The target is the flagellar protein FliJ from Sphingomonadales: MSQIEQRGRIARVRRLQHGLAAATAAKASAHVQMLEGNDSRLGEMRRGMQANQGVTSGASLAGRGELAMRLEAARHSLTLTIQSARAASTLRERARLSARRDQESAEKLERSAARAARHQAETRRTARLRPRLRKSDGDAE

The starting binder is a nanobody, numbered sequentially along its chain: QVQLVETGGGLVQPGGSLRLSCTASGFTVDSKDLTWYRQAPGKQRELVAVILGGSSYTNYTDSVRGRFTISRDNTKNMVYLQMNSLKPEDTAVYYCNVGFSPSWGQGTQVTVSS

Co-folded model of the target and the binder:
């Protein structure tokens, strides 16, 4: 396997890895947005419950207290999940940027190998030609 | 059924070390992001460390950076939190959690006291 072929394979793998890392980072960001939307929805539910508390019986008030506690527990758990999802999204973005750098490095090495191969081929072609040896008339040092 | 069990807590002196373990069942620890949280008495639960699924990328809250290390053992299906140079303010119940799970284990108590 030639150096050009080897560098080309590496560059294609790194390009695929960057594309996968980018897709994963986008999914992580979308997941954060979905969780934040769910939290907003739970906040709307809580405000709706509070608005309706003014004209209730004691038994109805006890039932509303139970539901309000369960809702608050759900929102607290969701807040922790959002924090974790945001931390993971930040790490996925670091991974995407690292994969992009790896792709760029591999493509640079591929281009350098291609230039070296062209230079070697040109040198071999020139060496096969028997150059006519002539002394220069105007040797200007 | 997804389950996570925390173990390895205990009583240690300041400057000591502990290794917490998170044992997973119902999924592979390499497939999901895992997070350690802690809850000190009278305080809200807070994020401590994250490890990404499918990679070795990790992050930490500032107060533990350089002292704690999160890691994964895929053959045992476990995630660890190595805690070094422990301080009294690290006293808390420690929990591990996976990605999107609303369920919490019982946690493992870490107490740092002279």
């Amino acid at each position: 396997m030639s150096q050009i072929e080897q560098r080309g394979r590496i560059a294609r793998v790194r390009r695929l890895q960057h594309g996968l890392a980018a897709a994963t980072a986008a999914k992580a960001s979308a997941h954060v947005q979905m969780l934040e939307g769910n939290d907003s929805r739970l906040g709307e539910m809580r405000r709706g419950m509070q608005a309706n508390q003014g004209v209730t019986s004691g038994a109805s008030l006890a039932g509303r207290g139970e539901l309000a506690m369960r809702l608050e527990a759900a929102r607290h758990s969701l807040t922790l999940t959002i924090q974790s999802a945001r931390a993971a999204s930040t790490l996925r973005e670091r991974a995407r940027l690292s994969a992009r750098r790896d792709q760029e490095s591999a493509e640079k090495l591929e281009r350098s190998a291609a230039r070296a191969a062209r230079h070697q081929a040109e040198t071999r072609r020139t060496a096969r030609l028997r150059p006519r040896l002539r002394k220069s008339d105007g040797d200007a040092e | 059924q997804v389950q996570l069990v925390e173990t390895g807590g205990g009583l240690v002196q300041p400057g000591g070390s502990l290794r917490l373990s998170c044992t997973a069942s119902g999924f592979t620890v390499d497939s999901k992001d895992l997070t350690w949280y802690r809850q000190a008495p009278g305080k809200q639960r807070e994020l401590v460390a994250v490890i990404l699924g499918g990679s070795s990328y990790t992050n930490y809250t500032d107060s533990v950076r350089g002292r704690f290390t999160i890691s994964r053992d895929n053959t045992k299906n476990m995630v660890y939190l190595q805690m070094n140079s422990l301080k009294p303010e690290d006293t808390a119940v420690y929990y591990c959690n996976v990605g999107f799970s609303p369920s919490w284990g019982q946690g493992t108590q870490v107490t740092v006291s002279s």

All structures and binding changes here are computed rather than measured, and each outcome reflects how a model rates that mutant's interface.

What does Thr35Gln, in the binder's CDR1, do to the starting design?

Prediction: The effect is strongly negative. Thr35 packs against the target's Ser84 and hydrogen-bonds to it, but with Gln the model cannot place the binder reliably. Glutamine can also form hydrogen bonds, so its extra length may be the problem this close to the target helix. The starting design remains the current lead.

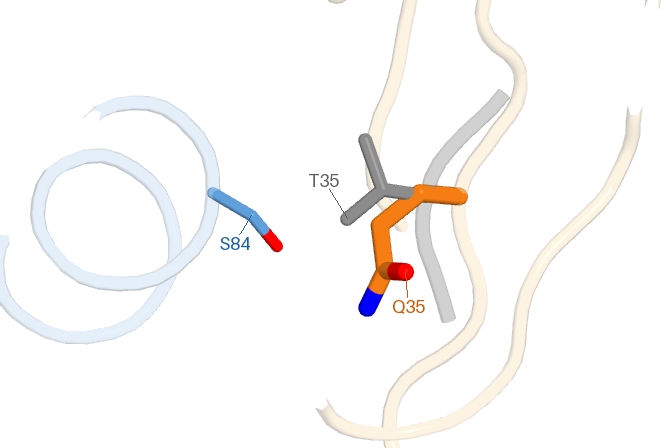
Thr35Gln beside the target's Ser84, with the old side chain gray, the new one orange and target residues blue. Each close-up shows one of several predicted models, with close polar atoms joined by dashes; the text goes by what most predictions agree on, which may be fewer bonds.

How does Gly53Pro, in CDR2, compare with the current lead?

Prediction: Affinity is higher, and this mutant becomes the current lead. The backbone of Gly53 hydrogen-bonds to the target's Arg92, whereas Pro53 only grazes that residue. Elsewhere, the binder's Tyr37 takes over from Thr35 in bonding to the target's Ser84, and Phe100 gains packing on the target's Thr81 and Ser84, while Trp104 leaves the target's Leu80. Proline restricts the backbone and may hold the loop in a shape that seats the rest of the binder better.

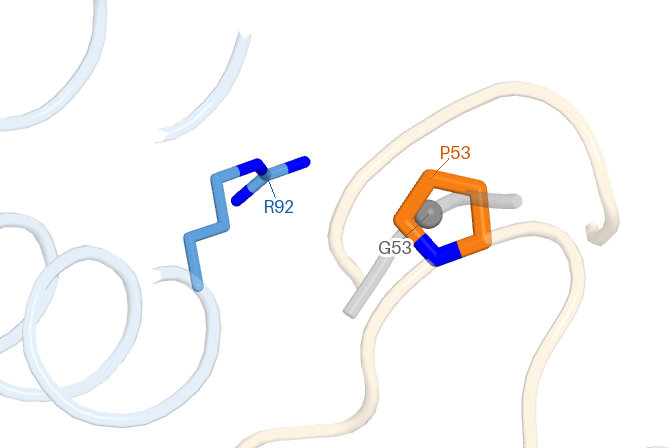
Gly53Pro with the target's Arg92.

What happens when Leu52Pro and Pro53Leu swap these CDR2 neighbors?

Prediction: The swap has a large negative effect. In the current lead, Leu52 rests on the target's Ala88, Leu91 and Arg92, but the mutant has no dependable binding pose. Moving the proline could both remove this nonpolar packing and bend the loop differently, though the two replacements cannot be judged separately.

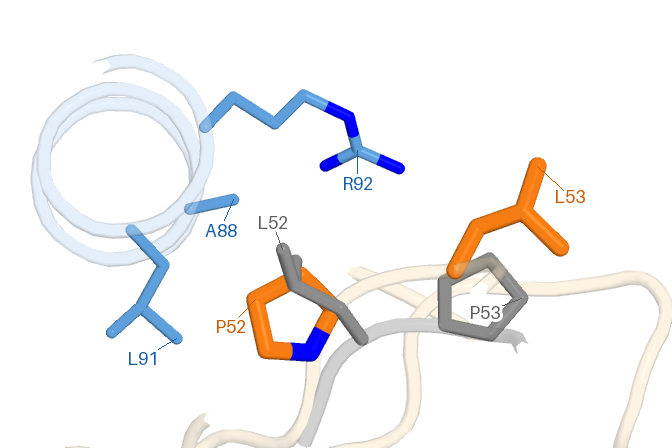
Leu52Pro and Pro53Leu overlaid on the lead's pose, with the target's Ala88, Leu91 and Arg92.

What is the effect of Tyr57Val in CDR2?

Prediction: Affinity is much lower. Tyr57 lies across the target's Leu91, Arg94 and Ala95 and hydrogen-bonds to its Ser98. With valine, the model finds no convincing complex. A short, branched side chain probably cannot cover the stretch of helix that the ring spans, and it has no hydroxyl to offer.

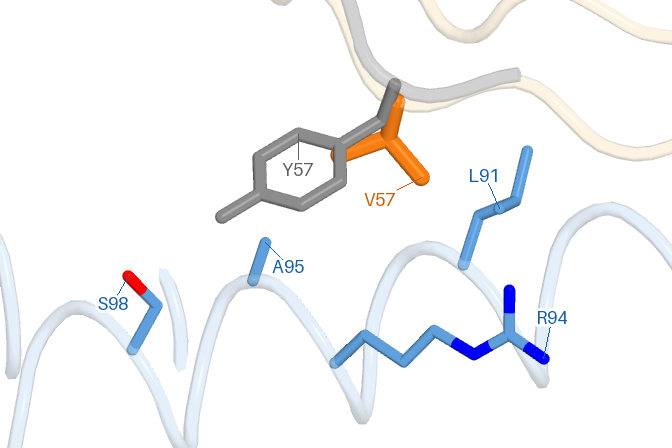
Tyr57Val overlaid on the lead's pose, with the target's Leu91, Arg94, Ala95 and Ser98.

How does the binder respond to Pro53Glu in CDR2?

Prediction: The effect is negative, so Pro53 stays. Glutamate might be expected to pair with the target's Arg92, but like proline it makes only glancing contact. The binder's Tyr57 also loses its packing on the target's Arg94. This fits the idea that position 53 contributes through loop shape more than direct contact.

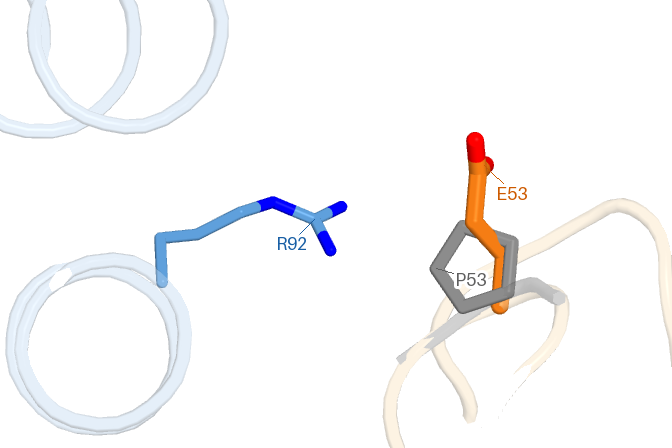
Pro53Glu with the target's Arg92.

What do Thr58Leu and Asn59Ala do together in CDR2?

Prediction: The pair lowers affinity and is not kept. Thr58 skims the target's Leu91 and Arg94, while Leu58 skims only Leu91, so the larger nonpolar group buys no real packing. Ala59 sits against Leu91 as Asn59 does. The binder's Val50 loses contact with the target's Ala87, which may contribute, but neither replacement can be singled out.

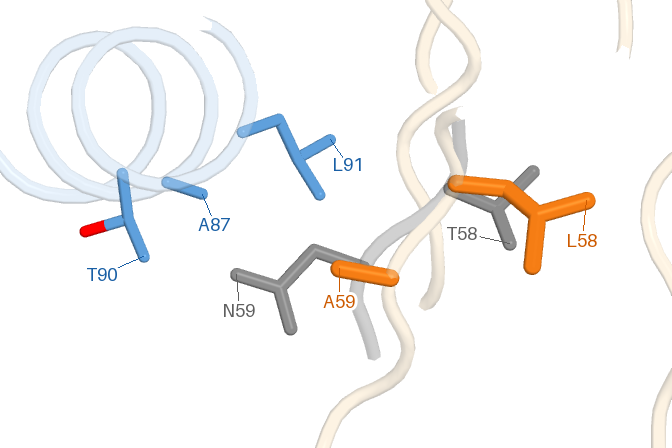
Thr58Leu and Asn59Ala with the target's Ala87, Thr90 and Leu91.

How does a mutant with Tyr57Phe in CDR2 and Phe100Leu in CDR3 fare?

Prediction: Affinity falls far below that of the current lead. Phe57 packs on the target's Arg94, Ala95 and Ser98, but loses the Leu91 contact and, lacking a hydroxyl, the hydrogen bond to Ser98. Leu100 keeps the target's His31 while giving up Thr81, Ser84 and Ala85.

The binder's Tyr37 also loses its bond to the backbone of the target's Leu80, and Val50 and Leu52 come away from the target's Ala87 and Ala88, respectively. Two modest chemical changes appear to loosen the whole interface, with their shares unknown.

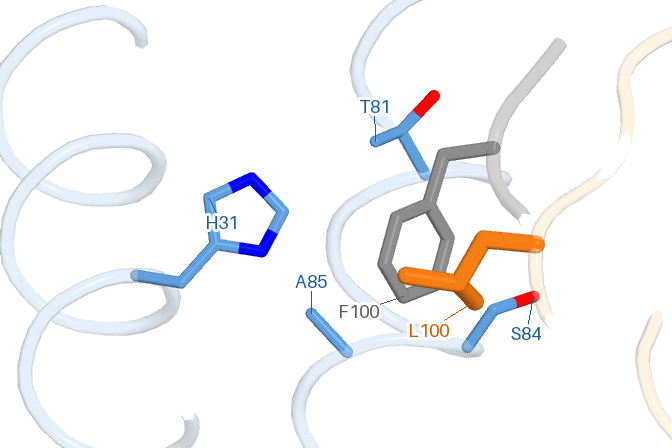
Phe100Leu with the target's His31, Thr81, Ser84 and Ala85.

What follows from Asn59Ser in CDR2 combined with Ser101Thr in CDR3?

Prediction: The effect is positive, and both replacements enter the current lead. Ser59 keeps the packing on the target's Leu91, and position 101 has no stable target contact before or after. The binder's Trp104 returns to the target's Leu80. However, Tyr37 loses its bond to that residue's backbone, and Leu47 and Val50 lose the target's Gln83 and Ala87. These contacts do not readily explain the gain.

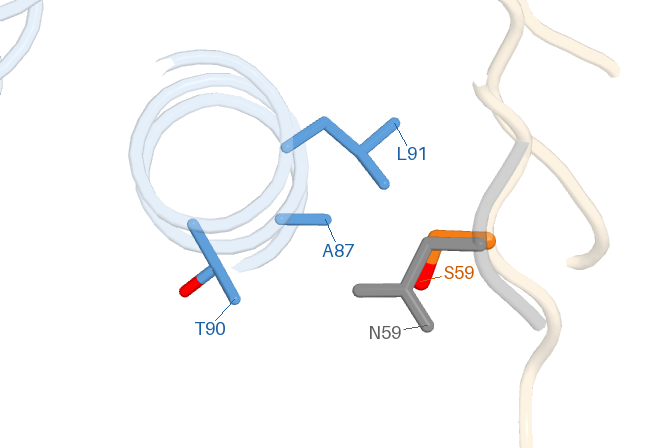
Asn59Ser with the target's Ala87, Thr90 and Leu91.

Where does Asp33Gln in CDR1, paired with Leu52Ile in CDR2, leave the binder?

Prediction: Affinity is lower, and the current lead stands. Asp33 forms a salt bridge with the target's Arg92, whereas neutral Gln33 hydrogen-bonds to the target's Ser84, including its backbone. Ile52 touches the same target residues as Leu52.

The binder's Leu47, Val50 and Pro53 gain packing, while Phe100 and Trp104 lose some and Tyr37 loses its bond to Ser84. The missing charge pair is a plausible cause, although the isoleucine may share responsibility.

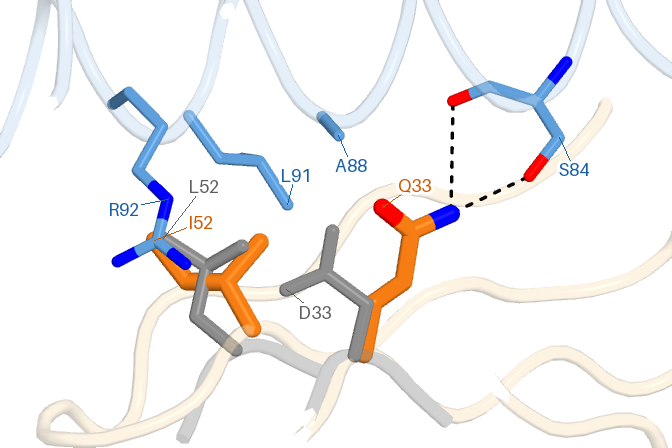
Asp33Gln and Leu52Ile with the target's Ser84, Ala88, Leu91 and Arg92.

What results from Asp33Pro in CDR1 with Phe100Val in CDR3?

Prediction: The effect is sharply negative. In the current lead, Asp33 pairs with the target's Arg92, and Phe100 covers the target's Ser84, Ala85 and Ala88. The mutant yields no trustworthy pose. Proline removes the charge and may distort CDR1, and this pairing cannot show what valine does by itself.

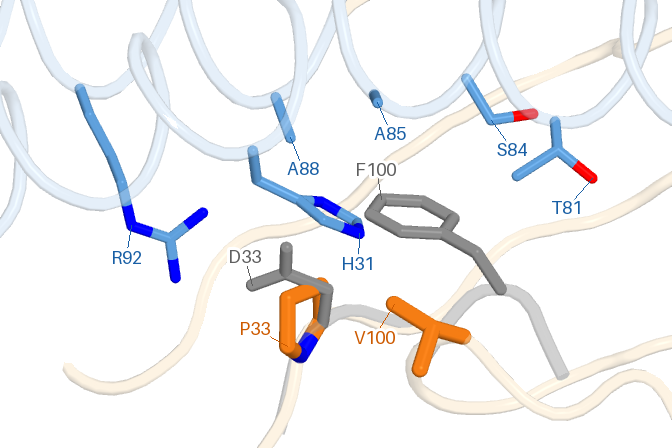
Asp33Pro and Phe100Val overlaid on the lead's pose, with the target's His31, Thr81, Ser84, Ala85, Ala88 and Arg92.

What if Asp33Arg in CDR1 accompanies Leu52Ile in CDR2?

Prediction: Affinity drops steeply. The model no longer settles on a bound arrangement. Arg33 puts a positive charge where aspartate pairs with the target's Arg92, so repulsion is likely. Ile52 is also present in the Gln33 mutant, which keeps a pose, so the further loss points to the arginine.

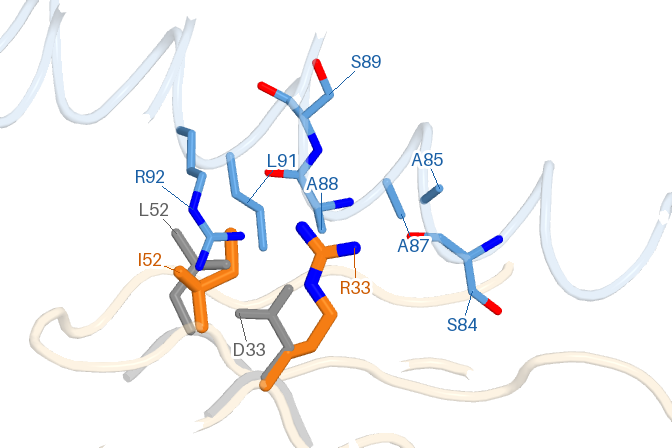
Asp33Arg and Leu52Ile overlaid on the lead's pose, with target residues including Ala88, Leu91 and Arg92.

How do Leu52Lys and Thr58Ser, both in CDR2, affect the current lead?

Prediction: Their joint effect is strongly negative. The mutant's placement on the target is uncertain. Lysine brings a positive charge to the spot where Leu52 packs on the target's Ala88, Leu91 and Arg92, a largely nonpolar patch with a like charge beside it. Thr58 makes only slight contact, so lysine is the likelier cause, though it is not tested alone.

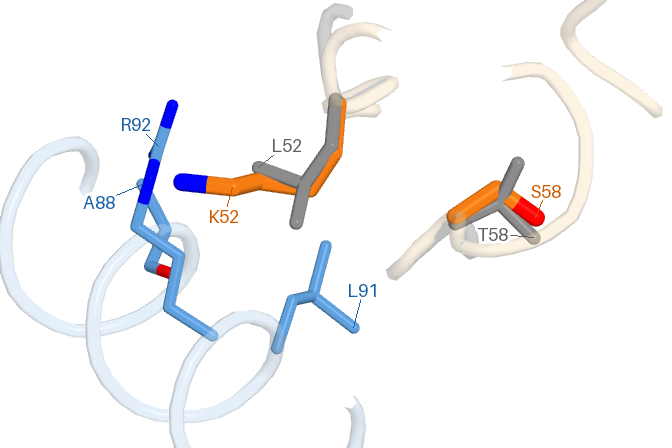
Leu52Lys and Thr58Ser overlaid on the lead's pose, with the target's Ala88, Leu91 and Arg92.

What comes of Ser55Gly in CDR2 together with Phe100Val in CDR3?

Prediction: Affinity is higher, making this mutant the current lead. Position 55 has no lasting target contact with either residue. Val100 packs on the target's His31 and Thr81, whereas Phe100 lies on Ser84, Ala85 and Ala88. The binder's Tyr37 regains its bond to the backbone of the target's Leu80, and Leu47 and Val50 again meet the target's Gln83 and Ala87.

The compact valine may let the framework settle closer, or glycine may ease the CDR2 turn. Either way, valine is acceptable here, which suggests that proline drives the loss in the Asp33Pro mutant.

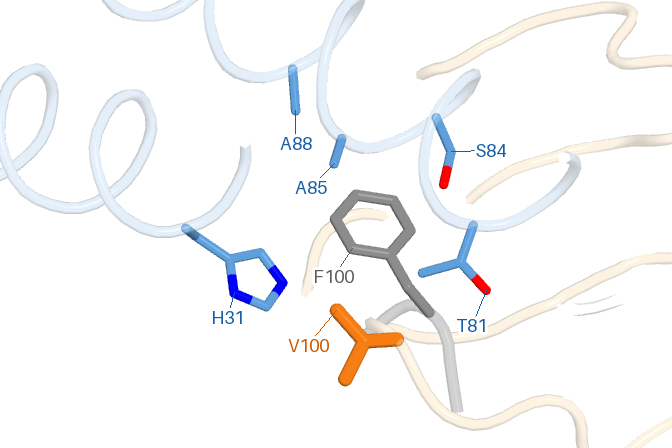
Phe100Val with the target's His31, Thr81, Ser84, Ala85 and Ala88.

How does Asp33Ser in CDR1 perform alongside Ser59Leu in CDR2?

Prediction: A large negative effect results. No reliable complex emerges. Ser33 is too short and lacks the charge to reproduce the salt bridge with the target's Arg92. Leu59 adds bulk where serine already meets the target's Leu91, so crowding could contribute too.

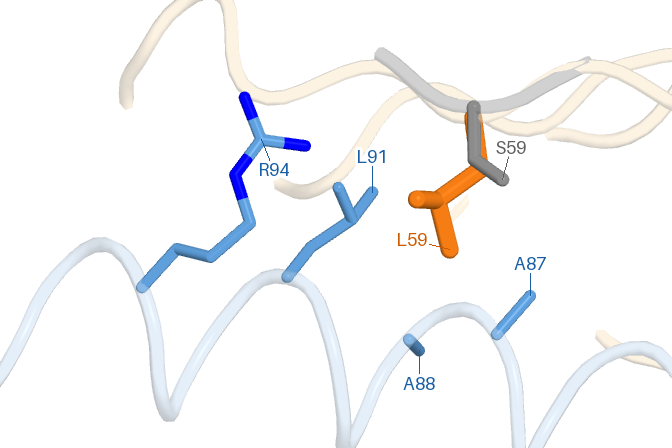
Ser59Leu overlaid on the lead's pose, with the target's Ala87, Ala88, Leu91 and Arg94.

What is the outcome of Asp33Trp in CDR1 with Leu52Ile in CDR2?

Prediction: Affinity is far lower. The model cannot position this mutant with any certainty. Tryptophan can stack against arginine in some settings, but here it removes the charge partner of the target's Arg92 and may be too large to fit. Any contribution from Ile52 is unresolved.

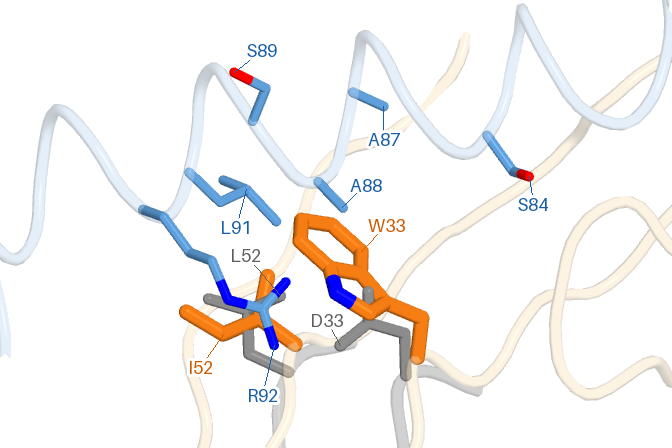
Asp33Trp and Leu52Ile overlaid on the lead's pose, with target residues including Ser84, Ala88, Leu91 and Arg92.

And what if Asp33Trp is paired with Thr58Met in CDR2?

Prediction: The effect is again strongly negative. This mutant also lacks a well-defined pose, even with Leu52 intact. Thr58 only brushes the target's Leu91 and Arg94, so the replacement common to both mutants, tryptophan in place of the salt-bridging aspartate, is the main suspect.

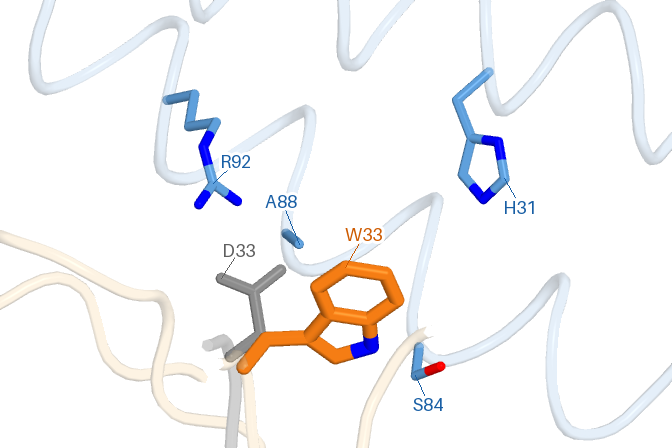
Asp33Trp overlaid on the lead's pose, with the target's His31, Ser84, Ala88 and Arg92.

What does Asp33Ala do on its own in CDR1?

Prediction: Affinity is much lower. The model again finds no credible complex. Alanine adds no bulk and has no accompanying replacement, so removing the aspartate side chain is enough to cause the loss. This is the clearest evidence that the salt bridge to the target's Arg92 anchors the modelled interface.

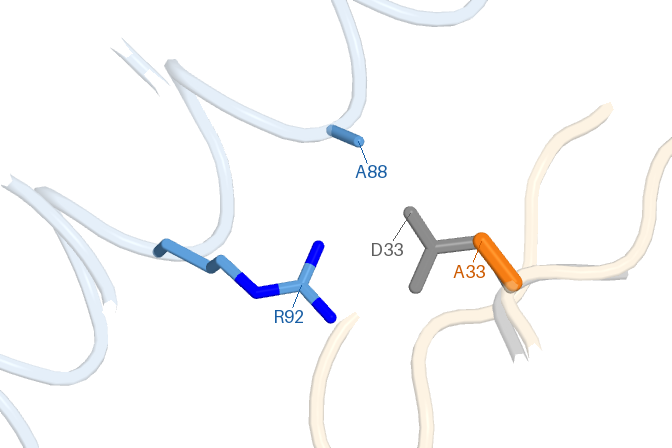
Asp33Ala overlaid on the lead's pose, with the target's Ala88 and Arg92.

The best design overall carries Gly53Pro, Ser55Gly, Asn59Ser, Phe100Val and Ser101Thr. Its interface is modelled with confidence, and its predicted affinity is much higher than that of the starting design: QVQLVETGGGLVQPGGSLRLSCTASGFTVDSKDLTWYRQAPGKQRELVAVILPGGSYTSYTDSVRGRFTISRDNTKNMVYLQMNSLKPEDTAVYYCNVGVTPSWGQGTQVTVSS

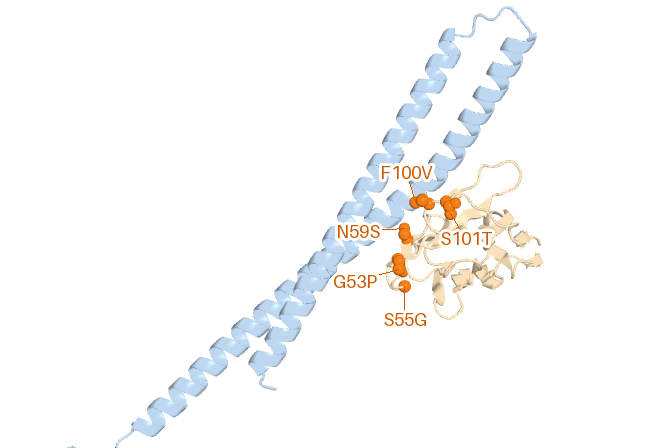
The final complex, with the target pale blue, the binder pale orange and side chains that differ from the start as orange spheres.

Against this helical face of FliJ, the predictions favor aspartate at binder position 33 to pair with the target's Arg92. They favor nonpolar leucine at 52 over the target's Ala88, Leu91 and Arg92, and tyrosine at 57 across its Leu91, Arg94 and Ala95. Proline is preferred at 53, probably for loop shape. The best combination also has small serine at 59 against the target's Leu91 and compact valine at 100 against its His31 and Thr81.

The framework carries much of the remaining modelled interface. The binder's Tyr37 hydrogen-bonds to the target's Ser84 and Leu80 backbone, Arg45 and Trp104 pack on Leu80, and Gln44 bonds to the target's His76. Nonpolar Leu47 covers the target's Gln83 and Ser84, with Val50 of CDR2 on Ala87. These binder positions are not varied, so their preferences are untested.

The predictions argue against losing the negative charge at binder position 33, lengthening Thr35 to glutamine or removing the ring at 57. Mutants with proline at 52, or a positive charge at 33 or 52 near the target's Arg92, are also disfavored.